# Reading a TraR/DksA-family surface through a small helical binder

The surface covered here is made of two helices and the loops beside them. One helix offers a row of acidic and polar side chains. The other carries mixed charge and runs into a loop with greasy and aromatic residues. It belongs to a transcriptional regulator of the TraR/DksA family from Gammaproteobacteria, and the binder is an 80-residue helical minibinder. Both the structures and the outcomes below are computed, not measured, so experiments could tell a different story.

Target sequence: MVDRLDKLLTLKEELSARIAKINTELHNRRTSGKFSEQVVDRQNDDVLLNLKSEAEQELEQINHALTKIENSVYGICEKCHGKISSERLDAIPFAANCRNCFE

Starting binder sequence: SSLEELIAQFSSPEERAILRFLAKAAKNGDAKKAKKKIKKMLSGEEKAQLAKKLEKYQQFAGEDEGSALIKKMLEILLAD

Modelled complex:
Amino acid sequence: MVDRLDKLLTLKEELSARIAKINTELHNRRTSGKFSEQVVDRQNDDVLLNLKSEAEQELEQINHALTKIENSVYGICEKCHGKISSERLDAIPFAANCRNCFE
Amino acid sequence: SSLEELIAQFSSPEERAILRFLAKAAKNGDAKKAKKKIKKMLSGEEKAQLAKKLEKYQQFAGEDEGSALIKKMLEILLAD
């Protein structure tokens, strides 16, 4: 359990840094390449905006998993209340559902 | 970061975490261990859905370094 808590906290830090990097990259792309790349820049801006939005959603899942640790229900599937495999939690520390309840 | 940009366009948070696992395994040559873990980690339906997204992404990304990595990720994901 402590190992899982430490991993979640590490991922939280890494994800926050990724959001900051995305903001920097989005700003740089809007201020560079004025020659003829406006259409391409808008398409790339949309990708970065989607990446930022999904990173923020992932952070919400991590905070939810941290709350589950506080409530002693970490690793319990929210749909069937069965155990989530250790292999799944190794890859997806914030997993809320087991593989059989995949959405 | 370019891999993350493209993957984020086509995946949920859980799918991104699985894809990062696959990418790490493909880069580090841990394919045998990753194949064993994938069987315990994912259902066949999850594998099929992820494979469709990776193949679609590979089609959009064209022929570059990212495309070669995705080919290795697919090999690990779909190994029997």
């Amino acid at each position: 359990m402590v190992d899982r808590l430490d991993k979640l906290l590490t991922l939280k830090e890494e994800l926050s840094a990724r959001i900051a990097k995305i903001n920097t990259e989005l700003h740089n792309r809007r201020t560079s390449g004025k020659f003829s790349e406006q259409v391409v820049d808008r398409q790339n801006d949309d990708v970065l905006l989607n990446l930022k939005s999904e990173a923020e959603q992932e952070l919400e899942q991590i905070n939810h998993a941290l709350t589950k640790i506080e409530n002693s229900v970490y690793g319990i599937c929210e749909k069937c209340h069965g155990k989530i495999s250790s292999e799944r939690l190794d890859a997806i520390p914030f997993a809320a559902n087991c593989r059989n309840c995949f959405e | 970061s370019s891999l993350e940009e493209l993957i984020a366009q086509f995946s949920s948070p859980e799918e991104r975490a699985i894809l990062r696992f696959l990418a790490k395994a493909a880069k580090n040559g841990d394919a045998k261990k990753a194949k064993k873990k994938i069987k315990k980690m994912l259902s066949g339906e999850e594998k099929a859905q992820l494979a469709k997204k990776l193949e679609k992404y590979q089609q959009f990304a064209g022929e570059d370094e990212g495309s070669a990595l995705i080919k290795k990720m697919l090999e690990i994901l779909l190994a029997d």

Where does the starting binder sit? Its helix 2 lies across the target's acidic helix and the nearby loop. There, binder R16 and R20 face target E54 and E58, while binder P13, E14, A17, I18 and F21 cover target Q57, A91, I92 and F94. Binder helix 3 runs beside target E87, R88 and A91, and binder E46, on helix 4, pairs with target R88. This design is the first reference.

## R16Q with M41I

What happens when helix 2 gives up an arginine for glutamine, and helix 3 trades methionine for isoleucine? The mutant underperforms the reference in silico, so neither substitution is carried forward. In the reference, R16 forms salt bridges with target E54 and E58 and hydrogen-bonds to the backbone of E54, while M41 lies against target E87, R88 and A91. The model finds no reliable placement for the mutant, so its new contacts cannot be read. Glutamine has no charge to offer the two acids, which may contribute, but the paired edits cannot be separated.

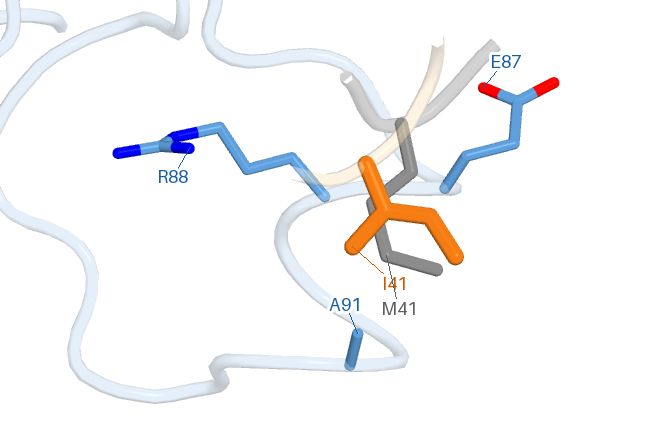
Close-up of M41I near target E87, R88 and A91, with the old side chain in gray, the new one in orange and the target's residues in blue. Dashes in these pictures mark polar contacts in a single prediction; the text counts only contacts that most of the models share.

## A8S with M41I

Does the same helix 3 substitution fare differently beside a change from alanine to serine on helix 1? This mutant outperforms the reference in silico and becomes the new reference, with S8 and I41 both kept. I41 holds what M41 held: contact with target E87, R88 and A91, plus a hydrogen bond from its own backbone to R88. At position 8 the touch on the target is light before and after, shifting from L51 and E54 to N50 and E54. A backbone hydrogen bond from binder K40 to target R99 disappears. These contacts do not explain the gain, nor do they show which substitution brings it.

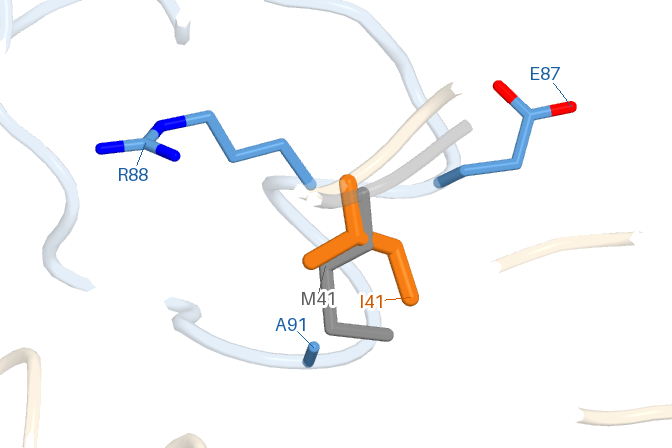
Close-up of M41I, this time from the mutant with A8S, near target E87, R88 and A91.

## E14N

Can a neutral asparagine replace the glutamate on helix 2? The calculation strongly disfavors it, and E14 stays. In the reference, E14 rests against target I92; N14 leans on target F94 instead, and the whole binder shifts. Binder P13 loses Q57 and F94, and A17 loses I92, while new contacts form around binder F10, S11 and S12. Asparagine is shorter and uncharged, so it is probably a poor stand-in here, and the new contacts do not appear to make up for the old ones.

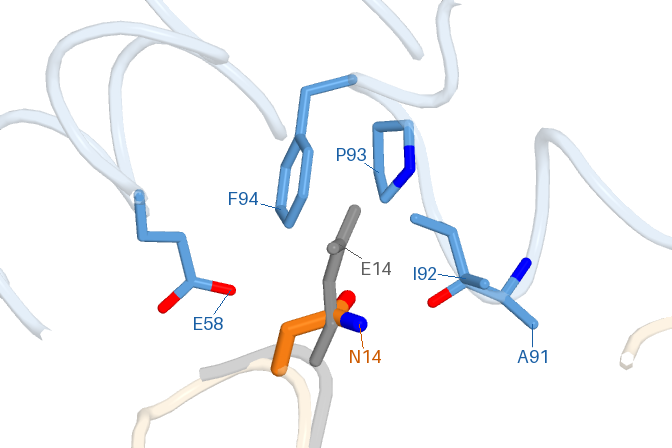
Close-up of E14N, with the old binder laid onto the new pose, near target E58, A91, I92, P93 and F94.

## P13N with K37R

What if the proline at the start of helix 2 becomes asparagine while a helix 3 lysine becomes arginine? The mutant falls far behind the reference in silico, and both substitutions are dropped. P13 presses against target Q57, Q61 and F94, and K37 lies along target E87. No dependable pose emerges for the mutant. K37R keeps its positive charge, whereas P13N swaps a greasy surface for a polar one, so the proline's loss is the likelier problem, though this pairing does not prove it.

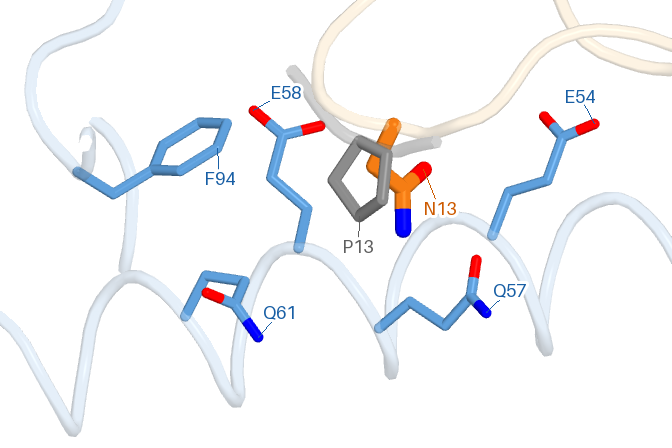
Close-up of P13N, with the mutant laid onto the earlier design's pose, near target E54, Q57, E58, Q61 and F94.

## E14M with A17M

Would two methionines on helix 2 suit the greasy loop of the target? They are heavily disfavored by the calculation, and the reference is unchanged. E14 touches target I92, and the small A17 fits against I92 and F94. With both methionines in place, the predicted pose is too uncertain to interpret. A long side chain at 17 may crowd a close-fitting spot, while M14 lacks glutamate's charge; the result cannot be divided between them.

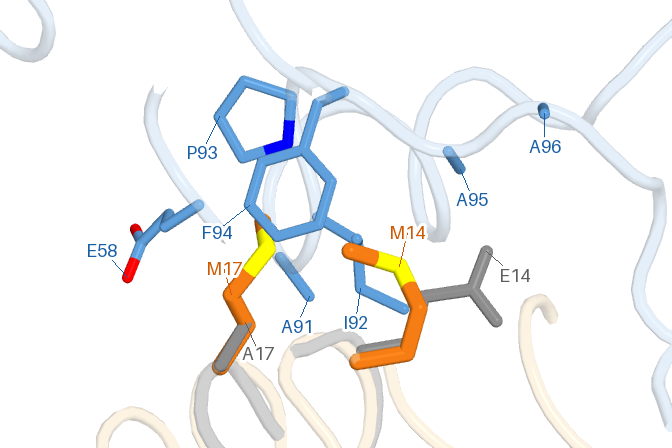
Close-up of E14M and A17M, with the mutant laid onto the earlier design's pose, near target E58, A91, I92, P93, F94, A95 and A96.

## S8A with E45K

Does it matter if helix 1 returns to alanine at position 8 while a helix 4 glutamate turns into lysine? The calculation sees practically no difference, and the reference keeps S8 and E45. Position 8 only grazes the target either way, moving from N50 and E54 to L51 and E54. Position 45 has no lasting target contact with either residue, even though its charge reverses. A flat result fits such light involvement.

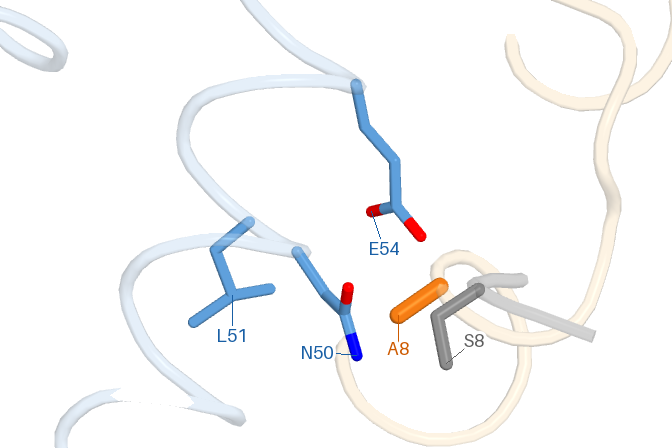
Close-up of S8A near target N50, L51 and E54.

## E14W, I18M, K37H and E46V

What becomes of the interface when four contacting positions, two on helix 2 and one each on helices 3 and 4, change together? The mutant underperforms by a wide margin in silico, and none of the four is kept. Before the change, E14 and I18 both cover target I92, K37 lies against target E87, and E46 makes a salt bridge with target R88 while also touching F102. Afterward, the binder has no trustworthy placement. Valine cannot supply the negative charge that E46 offers R88, which is one plausible loss among several that cannot be untangled.

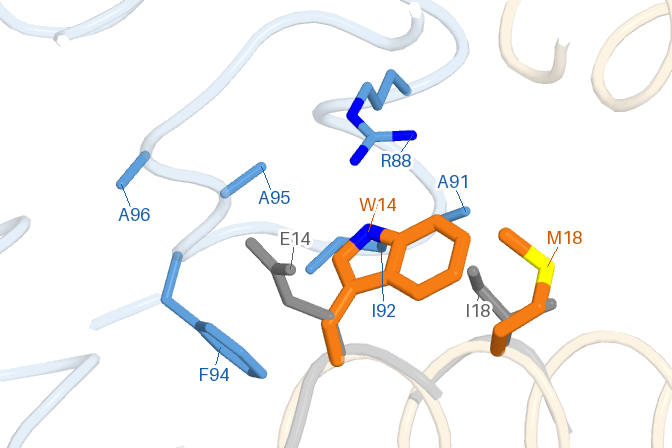
Close-up of E14W and I18M, with the mutant laid onto the earlier design's pose, near target R88, A91, I92, F94, A95 and A96.

## A17L

Can the alanine in the middle of helix 2 grow into a leucine? On its own, this substitution is strongly disfavored by the calculation, and A17 remains. The alanine sits against target I92 and F94, so a larger greasy residue might seem a natural match. Instead, confidence in the pose collapses. Since leucine keeps the greasy character and mainly adds bulk, size is the likelier difficulty.

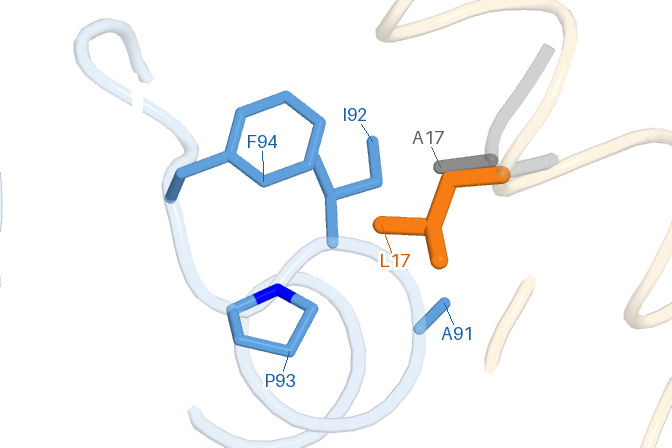
Close-up of A17L, with the mutant laid onto the earlier design's pose, near target A91, I92, P93 and F94.

## L42A with S43G

What if the loop after helix 3 is trimmed, leucine to alanine and serine to glycine? The trimmed mutant is favored by the calculation and takes over as the reference, carrying A42 and G43 forward. Position 42 brushes target R88 and R99 before and after. Position 43 keeps a faint touch on R99 but loses the one on F102, and binder A17 no longer reaches target F94. Nothing in these contacts accounts for the improvement, and the two substitutions share it.

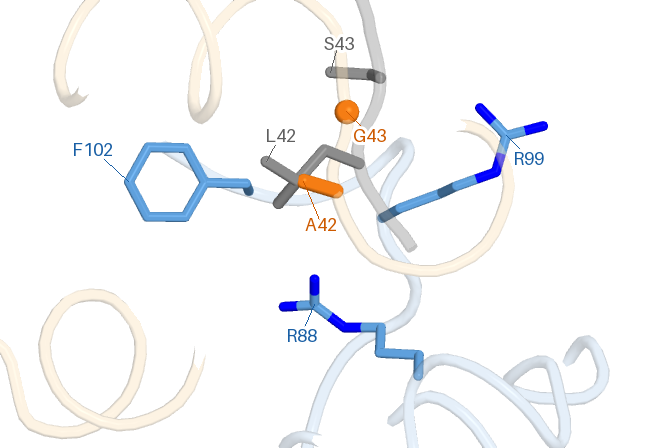
Close-up of L42A and S43G near target R88, R99 and F102.

## I41W

How does helix 3 respond when the isoleucine at 41 becomes tryptophan? Very poorly: the mutant is far behind the reference in silico, and I41 stays. I41 lies against target E87, R88 and A91, with its backbone hydrogen-bonded to R88. With tryptophan, the model cannot place the binder dependably. The much larger aromatic ring may simply not fit where methionine and isoleucine do.

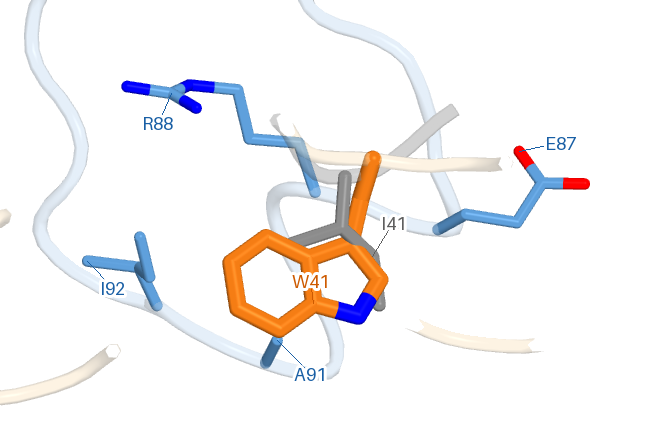
Close-up of I41W near target E87, R88, A91 and I92.

## E15H

Does a histidine in place of glutamate at position 15 on helix 2 change anything? It does, and the mutant outperforms the reference in silico, so H15 is carried forward. Neither residue makes a lasting contact with the target here. The visible differences lie nearby: the backbone of binder S11 and the side chain of binder R16 each gain a hydrogen bond to target Q57, while binder I41 loses its contact with R88. The new bonds may help, but how the histidine would bring them about is not clear.

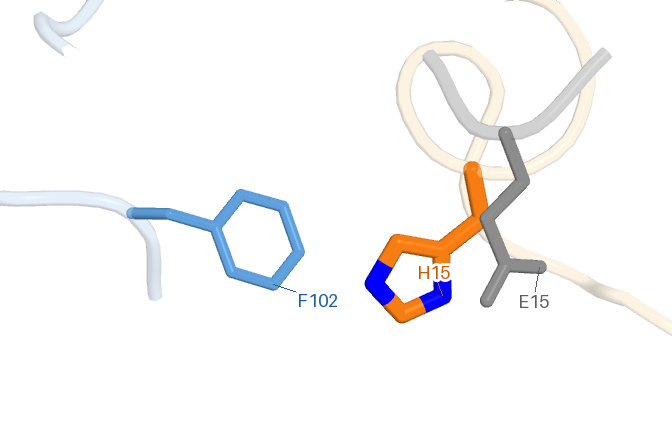
Close-up of E15H near target F102.

## R16S with A42V

What follows when R16 shrinks to serine and the loop alanine at 42 becomes valine? The mutant is disfavored by the calculation, and the reference stands. R16 covers target E54, hydrogen-bonds to Q57 and pairs with E58; S16 has no lasting contact with any of them. The S11 backbone bond to Q57 goes too. V42 brushes R88 and R99 just as A42 does. The likely cost is the arginine's reach and charge, although the two edits are tested only together.

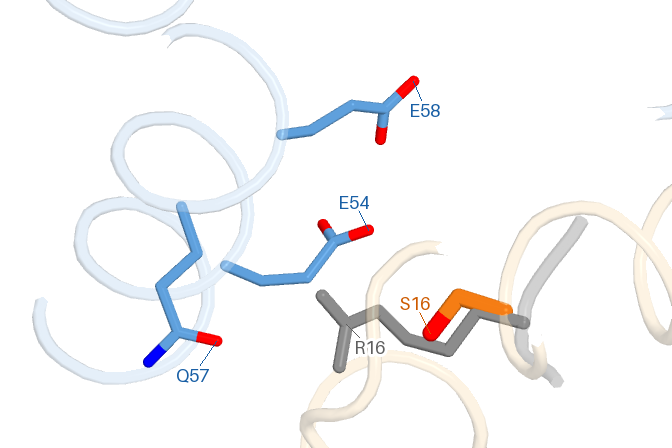
Close-up of R16S near target E54, Q57 and E58.

## S12D, K39R, E45G and K71L

Can four substitutions scattered from helix 2's leading loop to helix 5 be absorbed at once? The calculation comes down heavily against the mutant, and all four are left behind. Only K39 has a steady link to the target, a hydrogen bond from its backbone to R99; positions 12, 45 and 71 have none. The predicted pose becomes unreliable, and the earlier contacts do not explain why or point to a culprit.

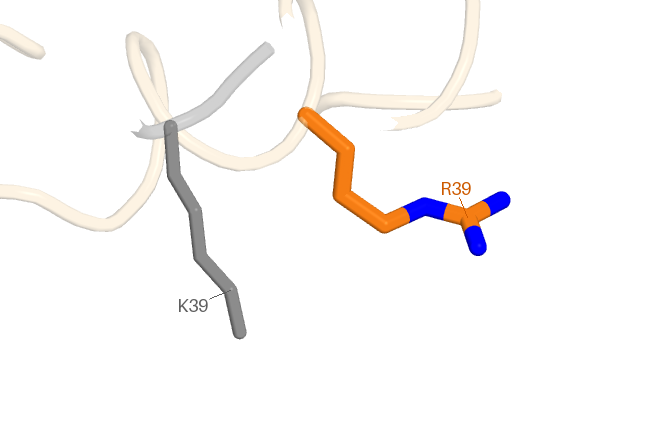
Close-up of K39R, with the mutant laid onto the earlier design's pose and no target residue close enough to be drawn.

## I18V

Is valine, only slightly smaller, a fair exchange for isoleucine on helix 2? The mutant underperforms in silico, and I18 is retained. Both residues lie against target I92. Binder E14 even gains a salt bridge with target R88 and a hydrogen bond to the backbone of A96, yet the outcome is still worse. Valine offers less greasy surface to I92, which may be part of the cost.

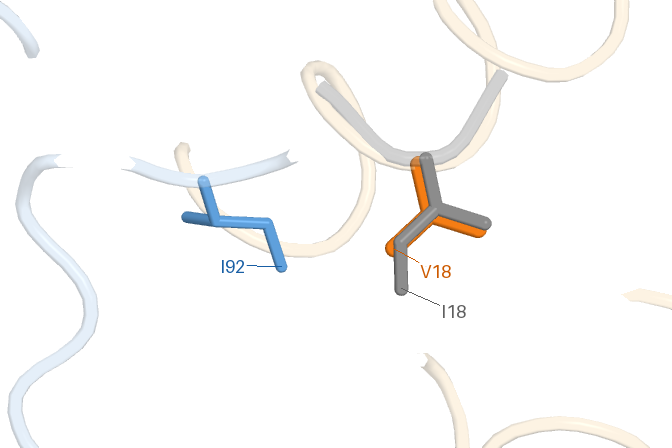
Close-up of I18V near target I92.

## R16F

Could an aromatic residue do the arginine's work at position 16? The phenylalanine mutant trails the reference by a large margin in silico, and R16 remains. F16 still covers target E54, but the hydrogen bond to Q57 and the salt bridge with E58 are gone. The S11 backbone bond to Q57 and E14's contact with F94 vanish as well. A greasy ring cannot answer the acidic charge here, a likely reason for the drop.

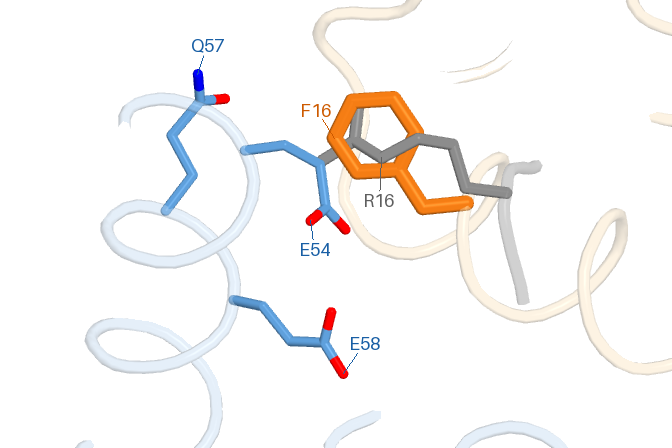
Close-up of R16F near target E54, Q57 and E58.

## E4Q, G44P, Q49F and L50I

What do four substitutions do together when one falls on helix 1 and three on helix 4? This mutant is favored by the calculation and becomes the reference, with all four kept. E4 has no lasting target contact, whereas Q4 lies against target L51 and hydrogen-bonds to E54. Binder E14 also gains a salt bridge with R88 and a bond to the backbone of A96. On helix 4, positions 44 and 50 stay clear of the target, and 49 loses a faint touch on F102. Removing a negative charge near E54 may help, but the credit belongs to the group.

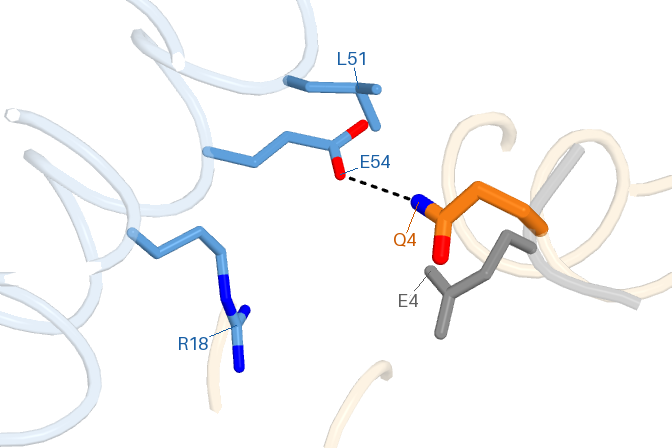
Close-up of E4Q near target R18, L51 and E54.

## R16D

What if the charge at position 16 is reversed, arginine to aspartate? The mutant is strongly disfavored by the calculation, and the reference does not move. R16 covers target E54 and hydrogen-bonds to Q57. D16 instead brings a negative charge close to target E54 and E58, and the binder settles in a different pose. Repulsion between like charges is the probable reason.

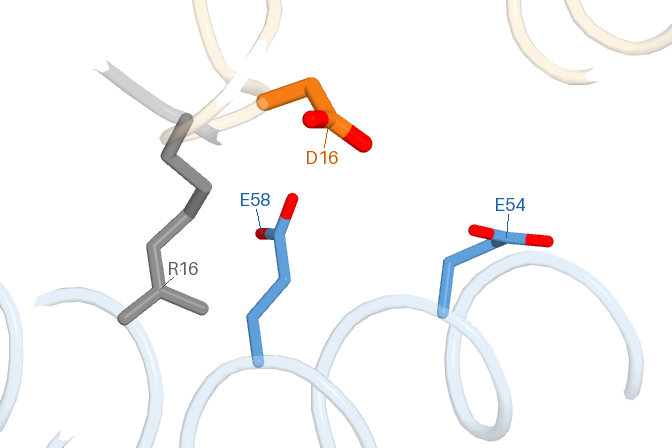
Close-up of R16D, with the old binder laid onto the new pose, near target E54 and E58.

## A31I

Does a larger greasy residue at position 31, on helix 3, make itself felt? The calculation rates the mutant level with the reference, so A31 stays. Neither alanine nor isoleucine makes a lasting contact with the target, which fits the lack of change.

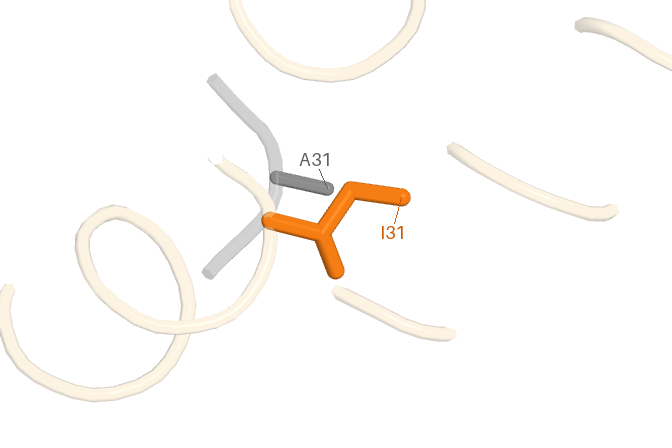
Close-up of A31I, with no target residue close enough to be drawn.

## The design that stands at the end

Which design leads overall? It is the one that entered the A31I comparison, carrying E4Q, A8S, E15H, M41I, L42A, S43G, G44P, Q49F and L50I. It outperforms the starting binder by a wide margin in silico, and its interface is predicted with confidence.

Final binder sequence: SSLQELISQFSSPEHRAILRFLAKAAKNGDAKKAKKKIKKIAGPEEKAFIAKKLEKYQQFAGEDEGSALIKKMLEILLAD

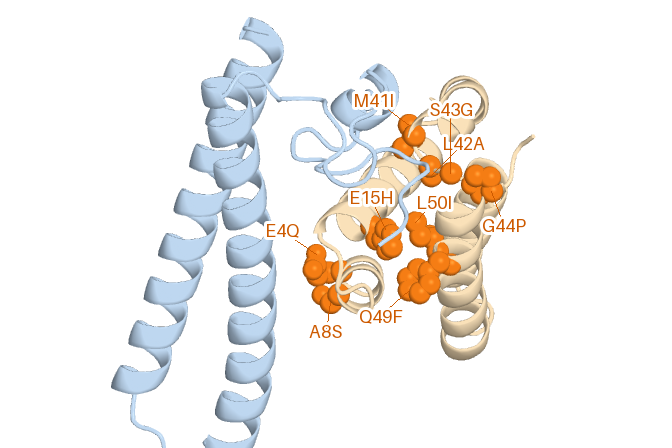
The whole final complex, with the target in pale blue, the binder in pale orange and the side chains that differ from the start as orange spheres.

## What this target wants from a binder

Which positions carry the interface? Mostly those on binder helix 2. At 16, the predictions favor arginine, facing target E54, Q57 and E58: phenylalanine and aspartate each fail alone, and glutamine and serine do worse in company. An acid here is best avoided. At 14, they favor glutamate, which in the final model pairs with target R88 and touches I92 and F94. Asparagine fares far worse alone, and methionine and tryptophan do so within groups.

How tight is the greasy part? At 17, the predictions favor small alanine against target I92; leucine alone is heavily penalized. At 18, isoleucine is preferred to valine. Proline at 13, beside Q57, Q61 and F94, looks worth keeping, though its only replacement came with another edit.

What of the other helices? At 41, a medium-sized greasy residue suits the space by target E87 and A91, while tryptophan does not. Isoleucine appears in both a losing and a winning pair, so its own advantage over methionine is unsettled. Glutamate at 46 offers target R88 an opposite charge, but its loss is seen only among four changes. Glutamine at 4 makes a sensible partner for target E54, again with credit shared.

Where is there freedom? Positions 8 and 31 seem tolerant of the changes tried. Yet histidine at 15 helps by itself without an immediate contact, touching target F102 only in the final model, and the trimmed loop at 42 and 43 helps for no visible reason. Contacts are a guide to what this surface prefers, not a full account of it.